Side-chain preferences of an antibody Fv at the loops of an SLH domain-containing protein

An asparagine ends the target chain, and side chains from both halves of the starting antibody Fv gather around it. The target is an SLH domain-containing protein from unclassified Bacillota, possibly a single domain of it, and the site is formed from loops. Nothing here rests on binding measurements; every structure and effect is a prediction.

Target sequence: MNAPVSRAEFVHILYGSMPADRYTARNSVSDNAIPDVKTGDAYAAEIYAFYRAGILTGSDQSGTFRPASSIQRCEVAAILVRMFTEAERVSITLN

Starting design: VH: QVQLVQSGAEVKKPGSSVKVSCKVSGGSFGDNRINWVRQAPGQGLEWMGRIIPGYGNTNYAQKFQGRVTITADESTSTAYMELSSLRSEDTAVYYCARRDKETGGSIWGQGTMVTVSS VL: DIQMTQSPSSLSASVGDRVTITCQASQDIRKFLNWYQHKPGKAPNLLISDASKLQTGVPSRFSGSGSGTHFTFTISSLQPEDIATYYCQHSFLSPPWTFGQGTKLEIK

Numbering runs sequentially along each chain. Binder residues carry the label VH or VL, and unlabelled residues belong to the target. Initially, VH Arg33, VH Arg50 and VL Trp97 meet the terminal Asn95, CDR-H2 lies along Asn32 to Lys38, and VL also reaches Ala25 to Ser30. Each step modifies the working design, the best so far.

The first step changes VL leucine 93 to arginine in CDR-L3. The leucine rests against Ser28 and Arg52, and its backbone hydrogen-bonds to Ser28. Predicted binding is essentially unchanged, and the replacement is dropped. The arginine keeps that bond and adds one between its backbone and that of Ser30, but repulsion from Arg52 may cancel any gain.

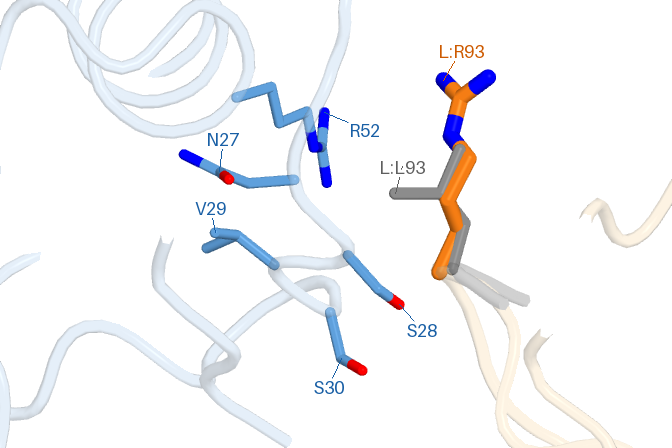
VL leucine 93 to arginine beside Ser28, Ser30 and Arg52, with the old side chain gray, the new one orange and target residues blue. Dashes in these pictures mark polar contacts in a single prediction; the discussion ignores those that don't recur across predictions.

The next step changes VL phenylalanine 92 to leucine and VL leucine 93 to isoleucine. The phenylalanine only grazes Ser28, beside the leucine's contacts with Ser28 and Arg52. If tested, this variant is expected to fall far behind the working design. No reliable pose emerges, so contacts offer no explanation, though losing a ring and adding a β-branch might distort CDR-L3.

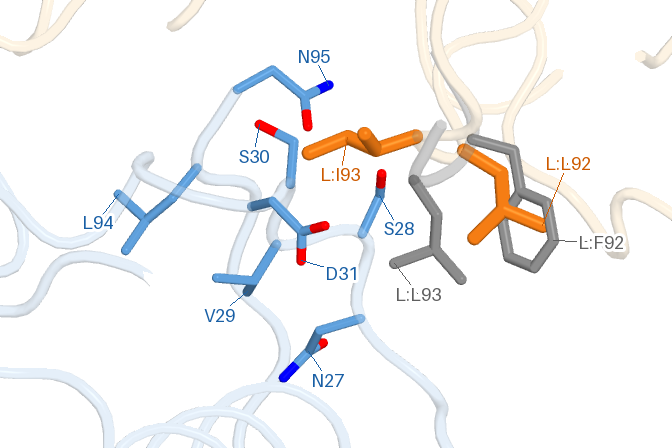
VL phenylalanine 92 to leucine and VL leucine 93 to isoleucine, overlaid on the earlier pose near Ser28 and Ser30.

In CDR-H2, VH asparagine 57 to aspartate alters a residue that hydrogen-bonds to the backbone of Asn32, Ile34 and Pro35 and lies against Asn32 and Lys38. The predicted grip tightens greatly, and this becomes the working design. The aspartate trades those contacts for a salt bridge with Lys38. The pose also shifts, parting VH Ile52 from Ala33 and Pro35 and bringing VH Asp31 against Asp60 and Gln61. Charge pairing with the lysine probably outweighs the lost bonds.

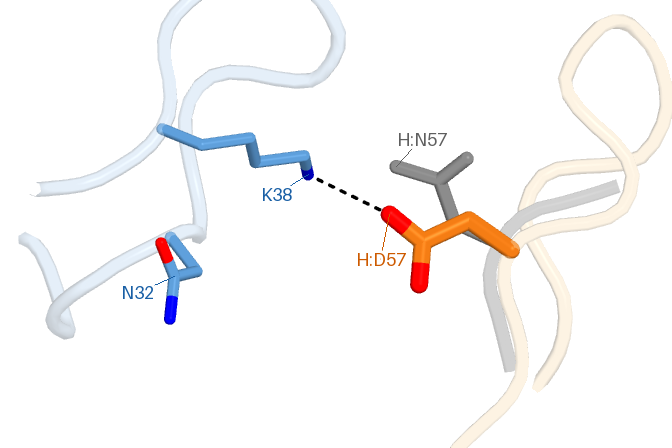
VH asparagine 57 to aspartate beside Asn32 and Lys38, with the old binder overlaid on the new pose.

The following step combines VL aspartate 50 to asparagine with VL tryptophan 97 to valine. The aspartate, in CDR-L2, has no stable target contact, whereas the tryptophan, in CDR-L3, lies against Asn95. Computationally, the variant binds far less favorably than the working design and has no dependable pose. Valine may leave a gap beside the target's terminus, although the two replacements cannot be separated.

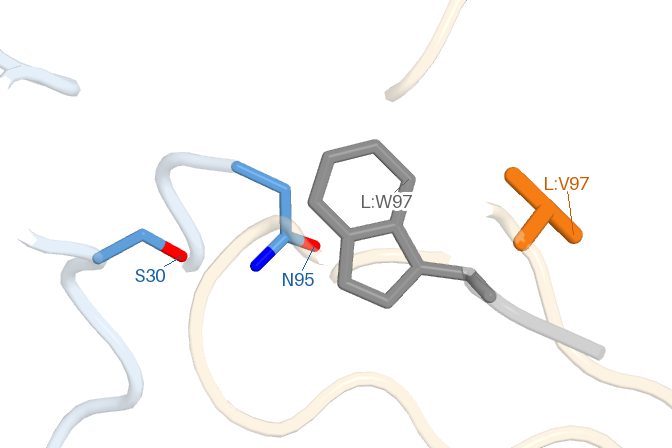
VL tryptophan 97 to valine, overlaid on the earlier pose near Ser30 and Asn95.

In CDR-H3, VH arginine 99 to lysine accompanies VH glutamate 102 to tyrosine. The arginine brushes Gln61 and Thr93, and the glutamate brushes Thr57, Ser91 and Ile92. The predicted change in binding is an increase, and both are carried forward. The lysine remains marginal, near Gln61 and Asn95, while the tyrosine settles on Val90 and Ile92. A ring plausibly suits this hydrophobic patch better than a carboxylate, though the gain belongs to the pair.

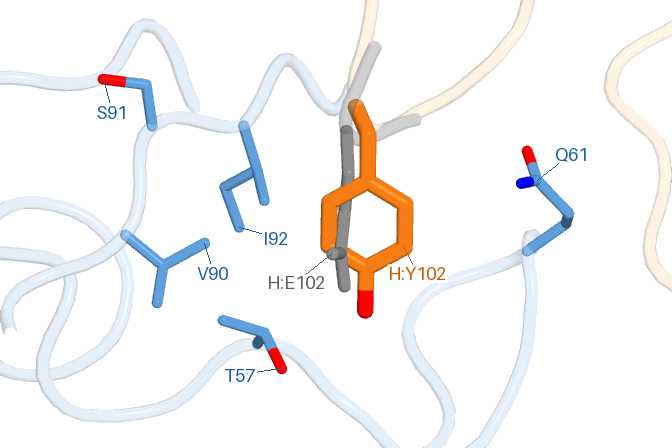
VH glutamate 102 to tyrosine near Val90, Ser91 and Ile92.

The next step returns VH tyrosine 102 to glutamate and changes VL arginine 30 to lysine. The tyrosine covers Val90 and Ile92, and the arginine, in CDR-L1, touches Ala25 and hydrogen-bonds to its backbone. The variant is expected to trail the working design. Neither new residue holds a contact, and bonds from VH Asp100 to Gln61 and from VH Lys101 to Thr57 disappear. The ring may therefore help seat its neighbors.

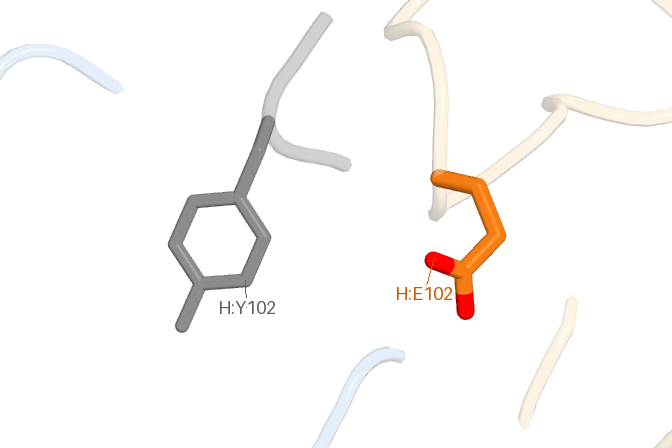
VH tyrosine 102 to glutamate, with the old binder overlaid on the new pose and no target residue near enough to draw.

VH aspartate 31 to leucine is then paired with VH lysine 101 to histidine. The aspartate, in CDR-H1, lies against Gln61 and the like-charged Asp60 and hydrogen-bonds to the backbone of Gln61 and Ser62. The lysine bonds to Gln61 and the backbone of Thr57, Asp60 and Thr93, and runs along Ile92 and Leu94. The modelled grip loosens greatly. Leucine makes no lasting contact, histidine keeps much of the packing but loses the bonds to Asp60 and Gln61, and VH Tyr102 leaves Val90. The loop around Gln61 seems to need its polar partners.

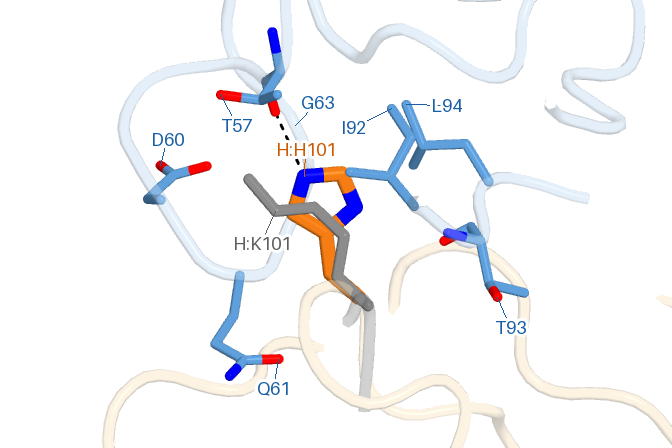
VH lysine 101 to histidine among Thr57, Asp60, Gln61, Ile92 and Leu94.

Another step takes VH aspartate 31 to glutamate and VH tyrosine 102 to aspartate, residues that meet Asp60 to Ser62 and the Val90–Ile92 patch, respectively. In the calculation, the variant compares unfavorably with the working design. Glutamate preserves the old contacts, but the new aspartate finds no partner, and VH Asp100 and VH Lys101 again lose hydrogen bonds. An acid facing the hydrophobic patch is the likelier cause.

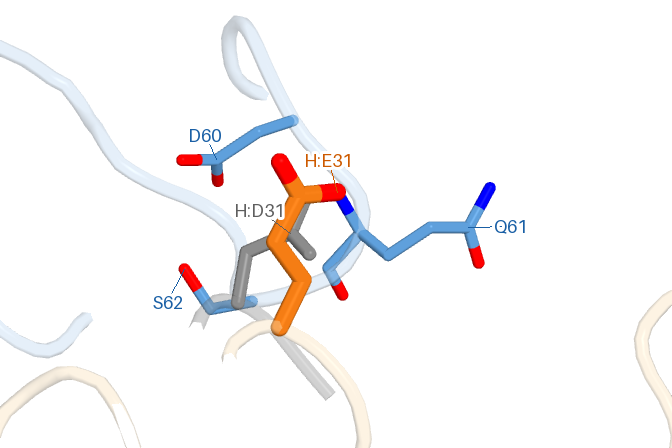
VH aspartate 31 to glutamate beside Asp60, Gln61 and Ser62.

Within CDR-H3, the next replacements are VH aspartate 100 to asparagine and VH lysine 101 to tyrosine. The aspartate hydrogen-bonds to Gln61, and the lysine bridges the Thr57–Gln61 and Ile92–Leu94 stretches. Predicted binding decreases. The asparagine merely skims Thr93, and the tyrosine retains the packing but not the bonds to Asp60 and Gln61. VH Asp31 also loses contacts there. A flexible amine probably serves the backbone carbonyls better than a ring does.

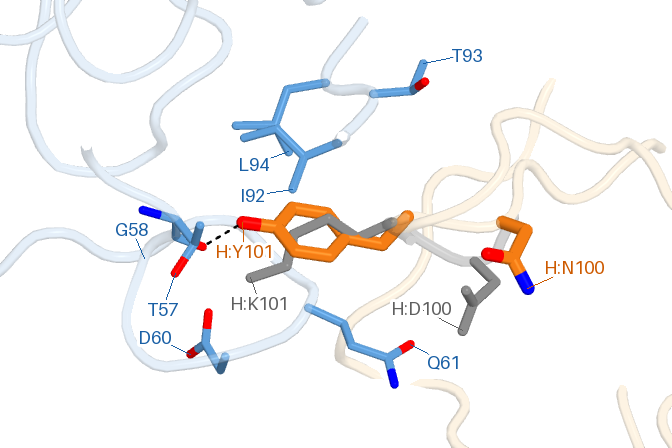
VH aspartate 100 to asparagine and VH lysine 101 to tyrosine near Asp60, Gln61 and Thr93.

VL phenylalanine 92 to tyrosine adds a hydroxyl to the ring that grazes Ser28. If tested, it is predicted to come out about level with the working design, and it is not adopted. The tyrosine touches Ser28 just as lightly, so the hydroxyl apparently finds nothing useful.

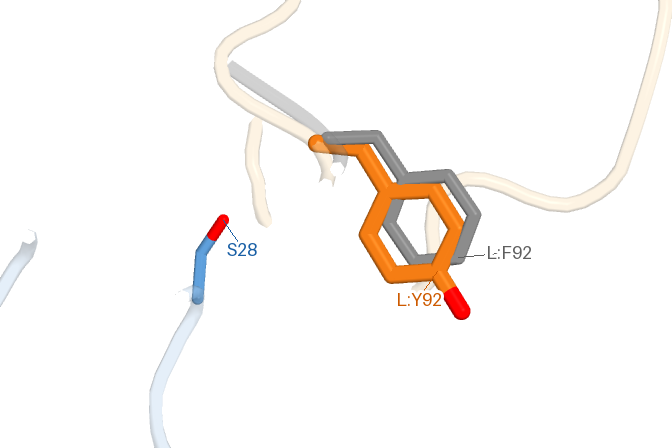
VL phenylalanine 92 to tyrosine beside Ser28.

The following step joins VH aspartate 31 to serine with VH lysine 101 to tyrosine, replacing two residues that hydrogen-bond to the loop around Gln61. The predicted grip slackens greatly. Serine still meets Gln61 and Ser62 but lacks the bond to the Gln61 backbone, tyrosine again misses the bonds to Asp60 and Gln61, and VH Asp100 releases Gln61. Any relief of repulsion from Asp60 appears too small to repay these losses.

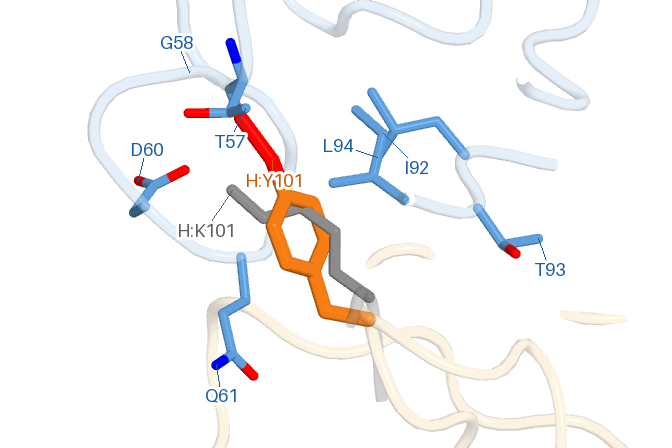
VH lysine 101 to tyrosine among Thr57, Asp60, Gln61, Ile92 and Leu94.

VH arginine 98 to serine, at the base of CDR-H3, comes with VL phenylalanine 92 to valine. The old residues only brush Gln61 and Ser28, respectively. Computationally, the variant binds much less well than the working design. Serine has no stable contact and valine lies against Ser28, while VH Arg50 leaves Asn95 and approaches the like-charged Lys38. Further contacts with Gln61 and Val90 vanish, suggesting that one or both old residues support the shape of the binding loops.

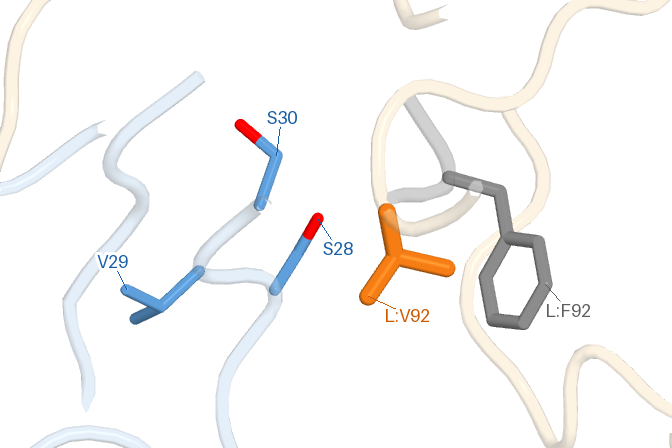
VL phenylalanine 92 to valine near Ser28, Val29 and Ser30.

In CDR-L1, VL lysine 31 to leucine replaces a residue in faint contact with Arg26. No appreciable change in binding is predicted, and the lysine stays. Leucine makes no persistent contact, so this edge of the interface probably contributes little.

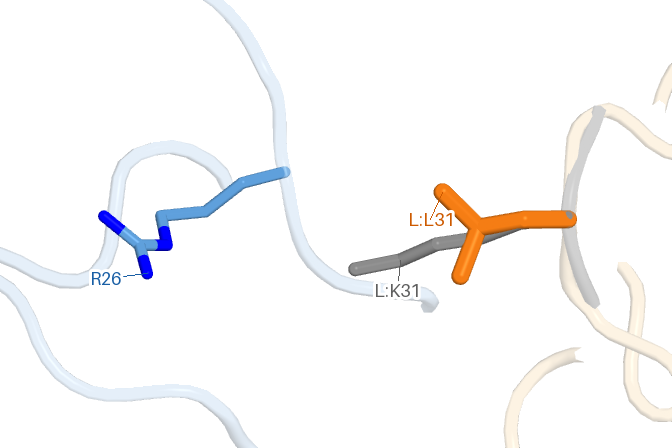
VL lysine 31 to leucine near Arg26.

Next door, VL arginine 30 to phenylalanine replaces the side chain that touches Ala25 and bonds to its backbone. The variant is expected to run about even with the working design, which is retained. Phenylalanine does not engage the target, so the bond appears dispensable. This points to VH position 102 as the cause of the earlier decline involving VL Lys30.

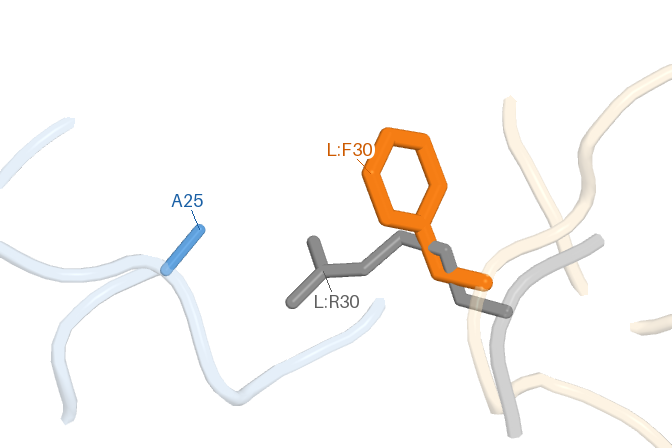
VL arginine 30 to phenylalanine near Ala25.

The next step makes two replacements, VH asparagine 59 to leucine and VL leucine 93 to asparagine. In the current pose the asparagine, in CDR-H2, skims Asn95, and the leucine bonds to Ser30 through its backbone. The modelled grip tightens, and both enter the working design. Each new residue repeats its predecessor's contact, and VH Asn32 now rests on Gln61. The contacts do not clearly explain the gain or assign it to either replacement.

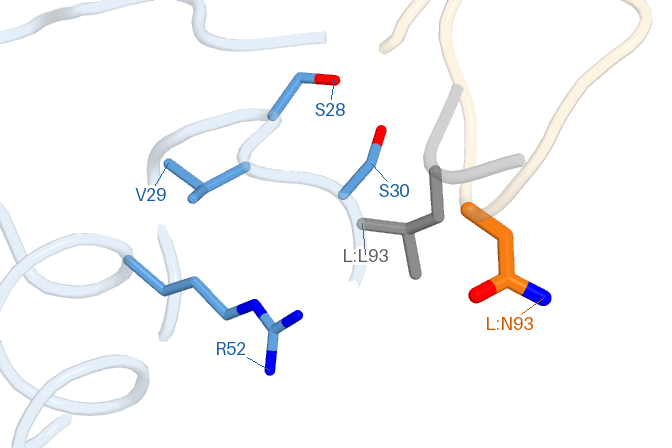
VL leucine 93 to asparagine near Ser28, Ser30 and Arg52.

VH arginine 50 to leucine is then combined with VH tyrosine 102 to asparagine. The arginine, in CDR-H2, hydrogen-bonds to the backbone of Asn95, and the tyrosine covers Val90 and Ile92. The computed binding is far poorer than that of the working design, and no trustworthy pose is found. Plausibly, two holds on the target's tail fail together, since leucine cannot donate the bond and asparagine offers little hydrophobic surface.

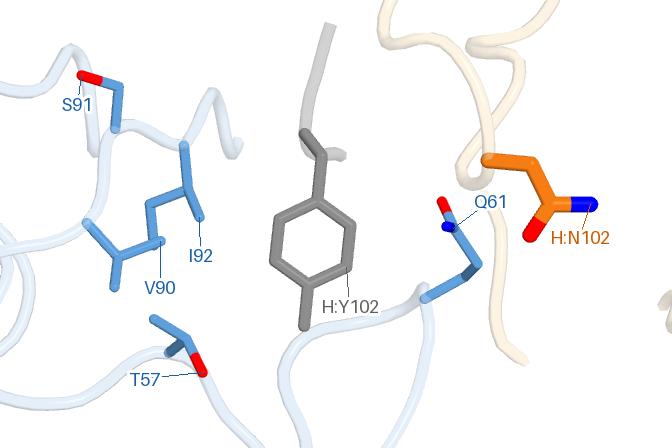
VH tyrosine 102 to asparagine, overlaid on the earlier pose near Val90 and Ile92.

The best design overall carries VH Asp57, Leu59, Lys99 and Tyr102, together with VL Asn93. Its interface is modelled with confidence, and it is predicted to bind far better than the starting design.

Final design: VH: QVQLVQSGAEVKKPGSSVKVSCKVSGGSFGDNRINWVRQAPGQGLEWMGRIIPGYGDTLYAQKFQGRVTITADESTSTAYMELSSLRSEDTAVYYCARKDKYTGGSIWGQGTMVTVSS VL: DIQMTQSPSSLSASVGDRVTITCQASQDIRKFLNWYQHKPGKAPNLLISDASKLQTGVPSRFSGSGSGTHFTFTISSLQPEDIATYYCQHSFNSPPWTFGQGTKLEIK

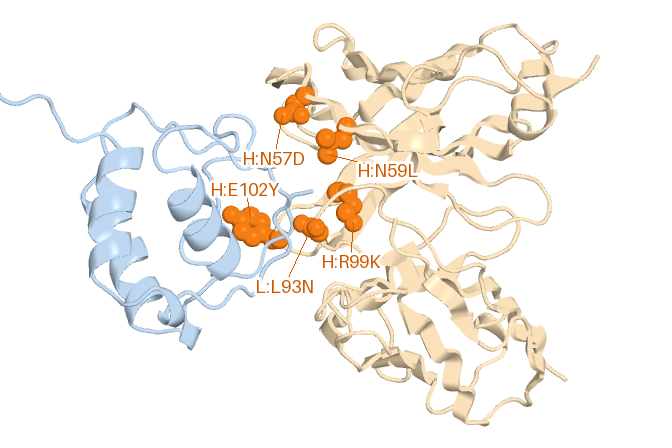
The whole final complex, with the target pale blue, the binder pale orange and side chains that differ from the start as orange spheres.

The predictions favor, most clearly, an aspartate at VH 57 to pair with Lys38. On evidence from paired replacements, they also favor tyrosine at VH 102 over Val90 and Ile92, and a polar network around Gln61 built from an acid at VH 31, aspartate at VH 100 and lysine at VH 101. The terminal Asn95 appears best served by arginines at VH 33 and 50 and tryptophan at VL 97. VL 30 and 31 tolerate hydrophobic replacements, and VL 93 accepts several side chains, probably because it bonds through its backbone. The models caution against acidic or small polar residues at VH 102, rings at VH 101, and shrinking VH Arg98 or the aromatic residue at VL 92, however lightly those two touch the target.